Client: The site on this target, a YdcF family protein from a Candidatus Woesearchaeota archaeon, mixes greasy side chains, charged ones and a strand's polar backbone. How does a small binder cover the grease without stranding polar groups that water would otherwise satisfy?

The target sequence: MERSELKGFTTGILLGGGIIDGKLSKRSRQRANLAYNLLREDILDTLVLSGKYAIDEVSEKTEAELLQKFLVDRGVKERQLILEAESRDTLESAVYCKELFVSKALNRKIVLITSDYHVRRAMEIFKYVFGTDYIFVGVGCKSSRLLKRFRKIIEYFKKRKVMKFLKAFSRGNHRKIKLFLRK

The 65-residue starting minibinder: MLTPAQRRELEARAEALRRAYGDDVRVELPLPSEDGPLDVIVYAPNPTPEIVEAAIATQAALRRR

A model of the two together, with the target as the first chain:
Amino acid sequence: MERSELKGFTTGILLGGGIIDGKLSKRSRQRANLAYNLLREDILDTLVLSGKYAIDEVSEKTEAELLQKFLVDRGVKERQLILEAESRDTLESAVYCKELFVSKALNRKIVLITSDYHVRRAMEIFKYVFGTDYIFVGVGCKSSRLLKRFRKIIEYFKKRKVMKFLKAFSRGNHRKIKLFLRK
Amino acid sequence: MLTPAQRRELEARAEALRRAYGDDVRVELPLPSEDGPLDVIVYAPNPTPEIVEAAIATQAALRRR
């Protein structure tokens, strides 16, 4: 297949996987390393870096800033990177990322990068918040078999809760959803 | 919401793409009992750049209408 047939998906969203002791977690580094390889091979040309820190965590640097440093240290140009450094969970990531996509007129064909246990919930949230004008491919970095099994149960219940909340809003209406964040 | 006919068509297309790409790319359809929009999840559970390109091609094939 010619790479020109695939160029429609040249923008990615890299979801942060957490901060441990002021540094990217192992899963965040795994996600970032995949994103680096996609940029290096010209599959992606633009990457949105998403994450502040968890609601109960405080850090001097946001996940988005740490992800940026990770990539820039490896030769990625800052002009390829857009920071979304305010989100504290996946729902907020989707809302704030969509604001950036609208304001900067970013590509509507998106590669969403996270971990294998999370990709289903992340995709459902992002697809609902962004609406049907946006098309997603999910990429879930492999995690350990034990971690994946444990987290899959948690992700199932988190998905049910967040999707019940989202159904109160029209698909694609991130501005209205934003009004109800952090309640 | 998917109609039964829409779901059957998506399942057939997803099966054909699974045969072409194997376990490197996965396609998930919503459960029959779920209320919700037409959501197809295409993902790469053990990604490399080549596998990600295959996932992209799969999504393009499923959304060709």

Consultant: Take it variant by variant, comparing each with the incumbent, the best design so far. All structures and binding effects here come from computed models, not measurements. Changed residues are always the binder's, and their contact partners the target's.

Client: Gln59, in the binder's second helix, lies against Phe9, Ile135 and Val137 and hydrogen-bonds to Phe136's backbone. What happens to binding with Gln59Asn?

Consultant: Predicted binding stays put, so the start remains the incumbent. The shorter amide keeps Phe9 and Val137 but loses Ile135 and the hydrogen bond, suggesting neither is essential.

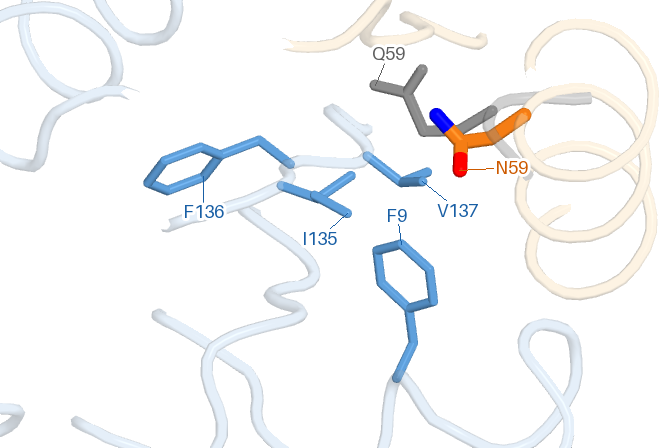
Gln59Asn beside target Phe9, Ile135, Phe136 and Val137, with the old side chain gray, the new orange and target residues blue. Dashes in these pictures mark polar contacts in a single prediction; the text goes by what most predictions agree on, which may be fewer bonds.

Client: Loop residue Pro45 grazes Asp116, Gly140 and Lys142. In the second helix, Pro49 meets Leu38 and Glu41, and Val52 meets Leu38 and Val139. Do Pro45Asp, Pro49Asp and Val52Ile together help or harm?

Consultant: They harm predicted binding. The pose shifts: Asp45 hydrogen-bonds to Asn37 and Lys142, Ile52 trades Val139 for Ile43, and Asp49 sits near Glu41. Repulsion between those acids may contribute, but no change is isolated.

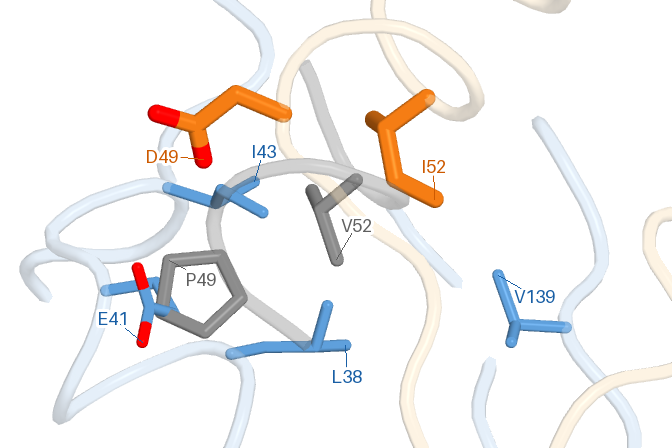
Pro49Asp and Val52Ile near target Leu38, Glu41, Ile43 and Val139, with the old binder overlaid on the new pose.

Client: Glu53, on that helix, forms a salt bridge with Arg3 and touches Leu6 and Ile43. Is Glu53Arg stronger or weaker?

Consultant: Stronger in the prediction, and it becomes the incumbent. Arg53 keeps Ile43 and pairs with Glu41 instead, while binder Val40 gains a backbone hydrogen bond to Phe136. A positive charge seems to suit this acidic neighbor.

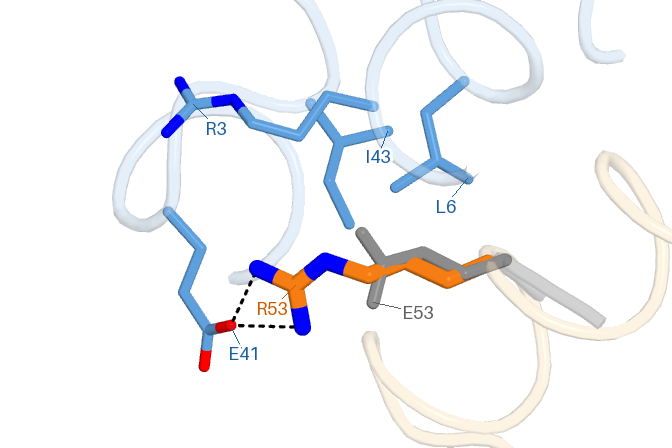
Glu53Arg among target Arg3, Leu6, Glu41 and Ile43.

Client: Val52 now rests on Leu34 and Leu38. How does Val52Ala fare?

Consultant: Far worse in the model, which finds no reliable binding arrangement. A lone methyl probably cannot fill the space against those leucines.

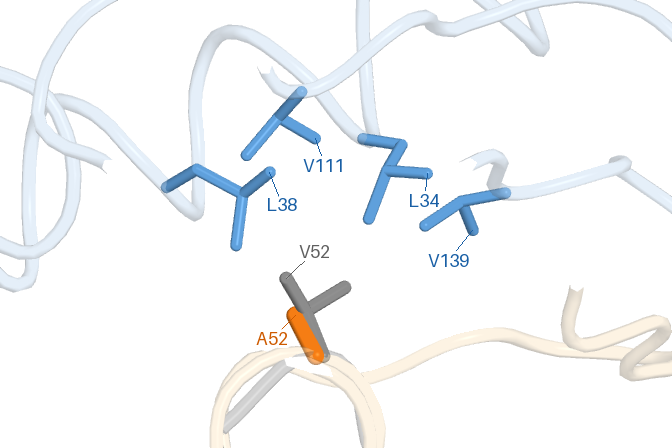
Val52Ala with target Leu34, Leu38, Val111 and Val139.

Client: In the binder's second strand, Val42 pairs backbones with Gly138 and Gly140 and touches Val139, while Ala44 pairs with Gly140 and Lys142. Loop residue Pro47 covers Leu34, Val139 and Cys141. Gain or loss from Val42Thr, Ala44Gln and Pro47Glu?

Consultant: A large predicted loss, with no trustworthy pose. All three add polarity along a largely nonpolar surface, where shedding water could be costly.

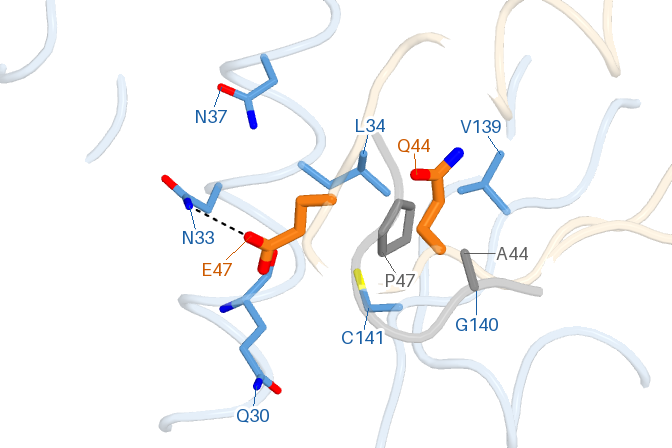
Pro47Glu and Ala44Gln near target Leu34, Val139, Gly140 and Cys141.

Client: Gln59 still touches Phe9, Ile135 and Val137, now without its hydrogen bond. Would Gln59Leu disrupt binding?

Consultant: No, it enhances predicted binding and is carried forward. Leu59 retains only Phe9, so extra contacts cannot explain it. Leucine may suit this greasy patch better than either amide, and binder Arg63 also loses an unfavorable approach to Lys109.

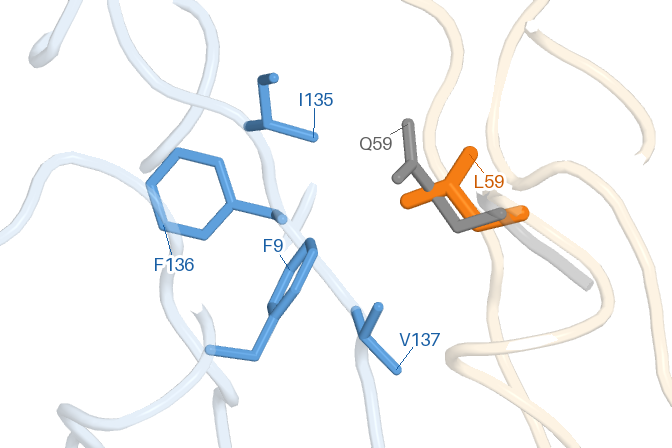
Gln59Leu beside target Phe9, Ile135, Phe136 and Val137.

Client: Pro30, in the first strand, touches Met123. On the second helix, Ala57 grazes Leu6 and Ala60 meets Glu5. What happens with Pro30Leu, Ala57Glu and Ala60Glu?

Consultant: Predicted binding decreases. Leu30 extends to Arg120 and Lys127, Glu57 finds no steady partner, and Glu60 pairs with Lys109. Meanwhile binder Ala44 loses its bond to Gly140, and binder Ile56 leaves Leu6. Those losses may outweigh the additions.

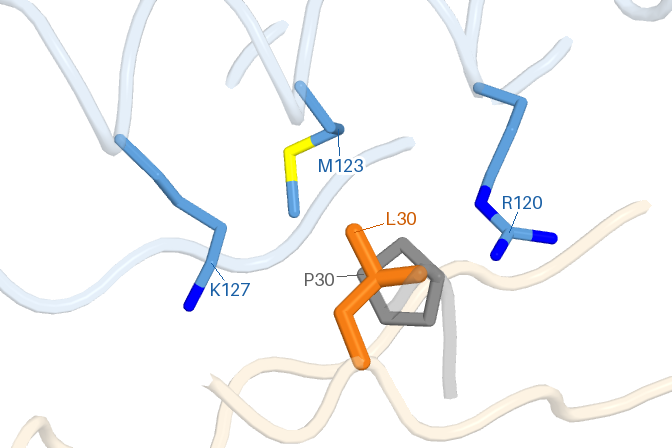
Pro30Leu against target Arg120, Met123 and Lys127.

Client: Take Pro30, on Met123, again. Loop residue Asp35 brushes Thr132, and Asp39, in the second strand, touches Met123 and Phe136 and forms a salt bridge with Lys127. Do Pro30Leu, Asp35Gly and Asp39Ser help or harm?

Consultant: They help, by prediction, and all three join the incumbent. Leu30 spans Arg120, Met123 and Glu124, and Gly35 still brushes Thr132. Ser39 hydrogen-bonds to Lys127, as does the backbone of binder Pro37. The groups may fit more closely around this target helix, but the credit belongs to the set.

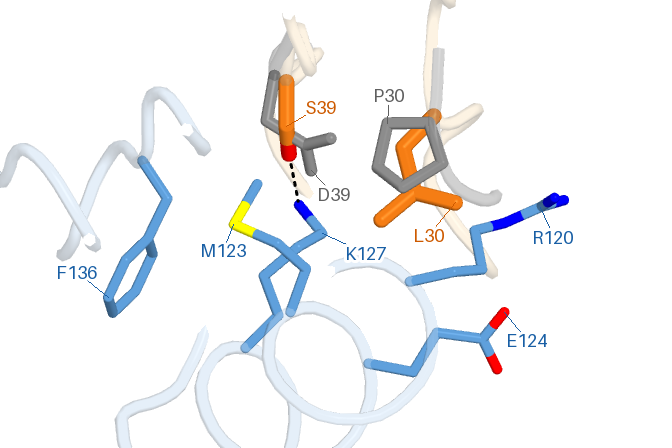
Asp39Ser and Pro30Leu with target Arg120, Met123, Glu124, Lys127 and Phe136.

Client: Ala60 now only grazes Glu5. Is Ala60Glu alone stronger or weaker?

Consultant: Neither; predicted binding is comparable, and alanine stays. Glu60 pairs with Lys109, but binder Ile56 loses Leu6. A salt bridge at the rim may barely repay the water it displaces.

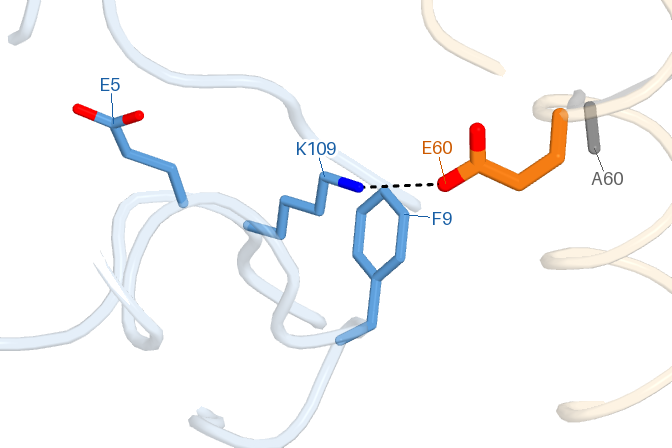
Ala60Glu near target Glu5, Phe9 and Lys109.

Client: Ser39 sits against Lys127 and hydrogen-bonds to it. How does Ser39Trp fare?

Consultant: Far worse, as modelled. Trp39 touches Met123, Glu124 and Lys127 but loses the hydrogen bond, and binder Glu28, Leu30 and Pro37 each give up packing. The big ring probably crowds its neighbors out.

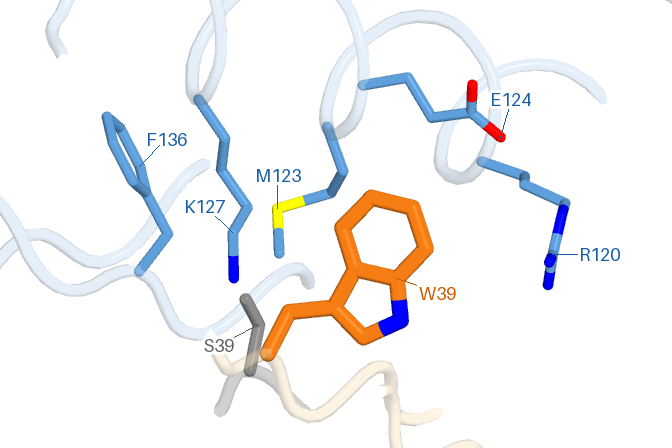
Ser39Trp among target Arg120, Met123, Glu124, Lys127 and Phe136.

Client: Ala57 makes only glancing contact with Leu6. Gain or loss from Ala57Glu alone?

Consultant: No real change is predicted, so the incumbent stands. Glu57 has no lasting partner and probably faces water. Elsewhere, binder Glu34 pairs with Arg171, while binder Glu28 loses packing on Arg120.

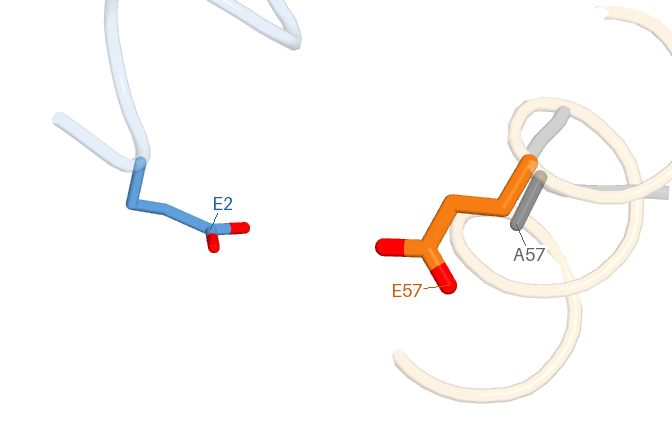
Ala57Glu near target Glu2.

Client: Ser33, in a loop, hydrogen-bonds to Arg171. Would Ser33Pro disrupt binding?

Consultant: No, predicted binding looks undisturbed, and serine stays. Proline leans on Arg171 instead, so either kind of contact seems acceptable.

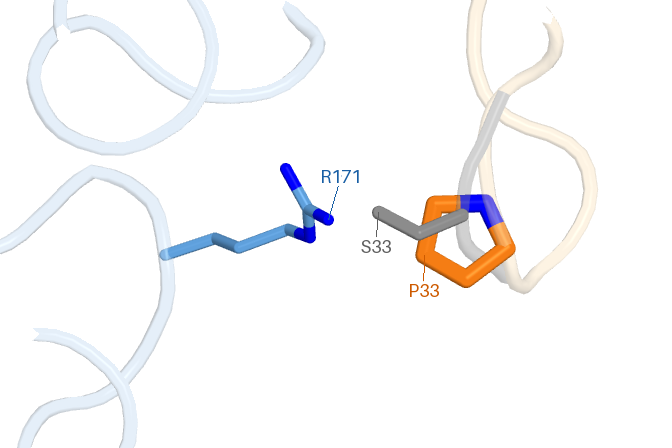
Ser33Pro beside target Arg171.

Client: Back to Ala60, at the fringe of Glu5. What happens with Ala60Gln?

Consultant: Computed binding stays put, as does the incumbent. Gln60 makes fuller contact with Glu5, but this position seems indifferent among alanine, glutamate and glutamine.

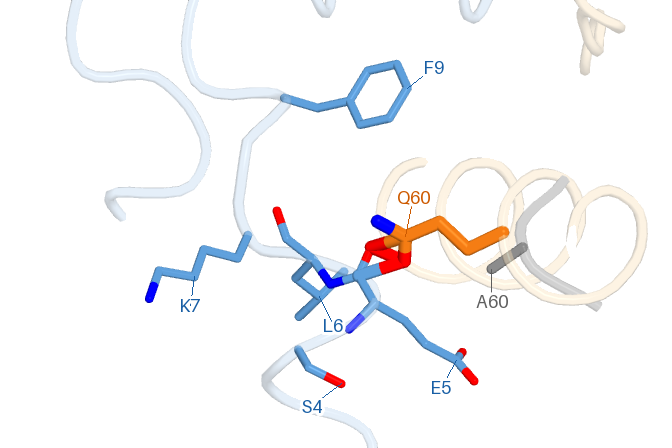
Ala60Gln near target Ser4, Glu5, Leu6, Lys7 and Phe9.

Client: Arg13, in the first helix, has no steady target partner. Ala57 skims Leu6, and Arg64, near the binder's end, skims Glu5. Do Arg13Val, Ala57Gly and Arg64Glu help or harm?

Consultant: They harm predicted binding greatly. None of the new residues holds a contact, so contacts explain little. Valine and glycine may destabilize the binder's helices, and Glu64 adds negative charge near an acidic stretch of target.

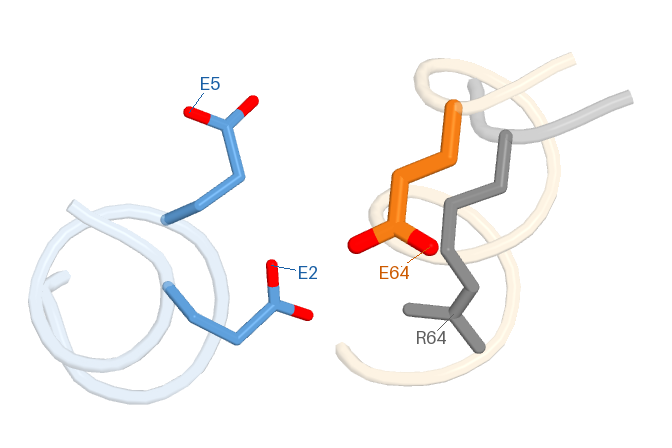
Arg64Glu near target Glu2 and Glu5.

Client: Ala55, in the second helix, just reaches Val137. Is Ala55Val stronger or weaker?

Consultant: Much weaker in the prediction. Val55 also just reaches Val137, so the contacts offer no explanation. Its branched side chain may strain the helix or crowd the binder's core.

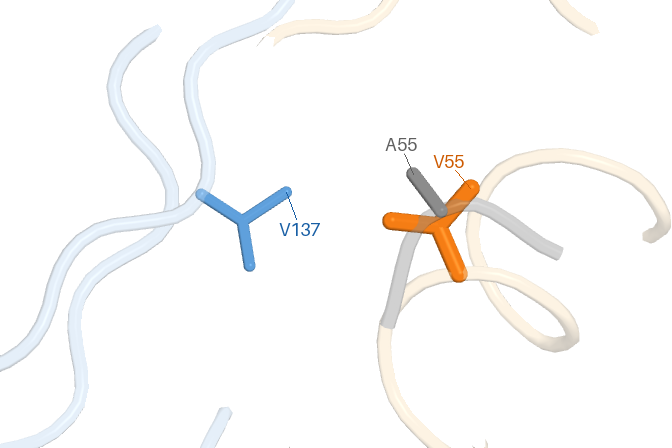
Ala55Val beside target Val137.

Client: Glu28, in the first strand, lies along Arg120 in a salt bridge. Ser39 bonds to Lys127, and Ala57 skims Leu6. How do Glu28Asp, Ser39Leu and Ala57Lys fare?

Consultant: Far worse by prediction, with no dependable pose. Aspartate may be too short for Arg120, and Leu39, like tryptophan, adds bulk and removes the hydroxyl. Their separate effects are unknown.

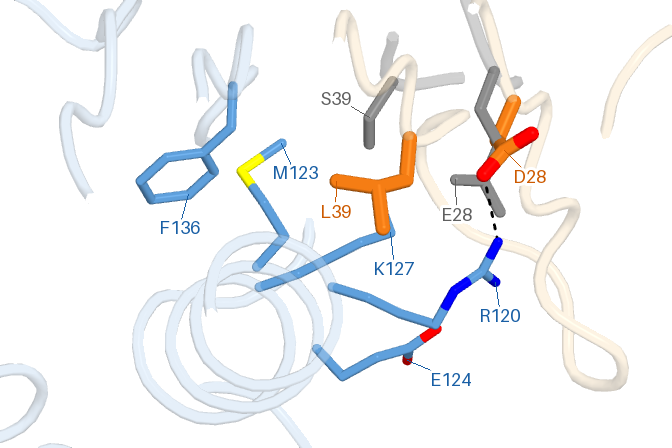
Ser39Leu and Glu28Asp with target Arg120, Met123, Glu124, Lys127 and Phe136.

Client: Ala44 pairs its backbone with Gly140 and Lys142. Gain or loss from Ala44Gln alone?

Consultant: A large predicted loss. The pairing disappears, and Gln44 merely brushes Gly140, Cys141 and Lys142. The longer side chain probably keeps the strands apart, which could also account for the earlier variant containing it.

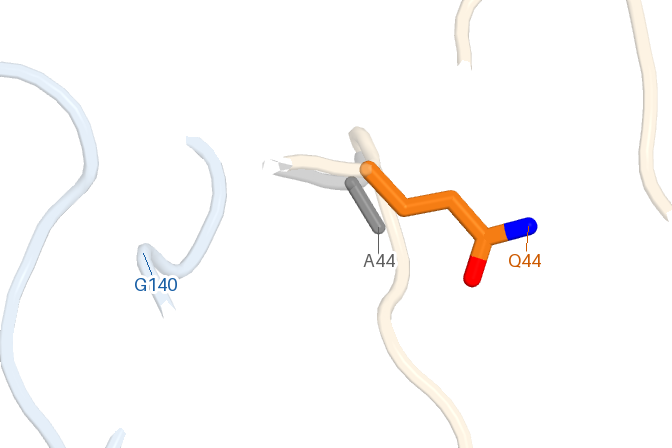
Ala44Gln beside target Gly140.

Client: Which design comes out best?

Consultant: The one carrying Pro30Leu, Asp35Gly, Asp39Ser, Glu53Arg and Gln59Leu. It is predicted to bind far better than the start, with a confidently modelled interface.

Its sequence: MLTPAQRRELEARAEALRRAYGDDVRVELLLPSEGGPLSVIVYAPNPTPEIVRAAIATLAALRRR

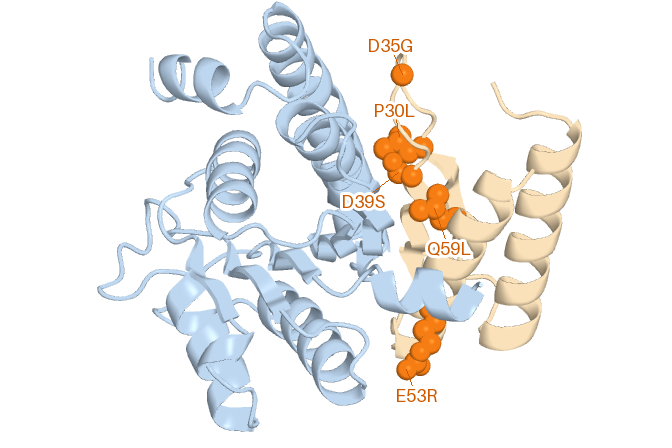
The final complex, with the target pale blue, the binder pale orange and side chains that differ from the start as orange spheres.

Client: So what does this target want from a binder?

Consultant: The predictions favor a strand whose Val40, Val42 and Ala44 pair backbones with target Gly138, Gly140 and Lys142, with position 44 kept small. Nonpolar residues flank it: binder Pro47, Val52, Ile56 and Leu59 cover target Leu34, Val139, Leu38, Leu6 and Phe9, while binder Leu30 and Ile41 cover Met123. Around them, the favored design places Arg53 against target Glu41, Glu28 against Arg120, and a small polar Ser39 against Lys127.

Binder positions 33, 57 and 60 tolerate the single changes tried, without predicted benefit. The models argue against bulk at 39, 44 or 55 and against shrinking Val52. Less certainly, since these come in groups, they discourage an acid near target Glu41, a charge replacing Pro47, and changes that weaken the binder's helices.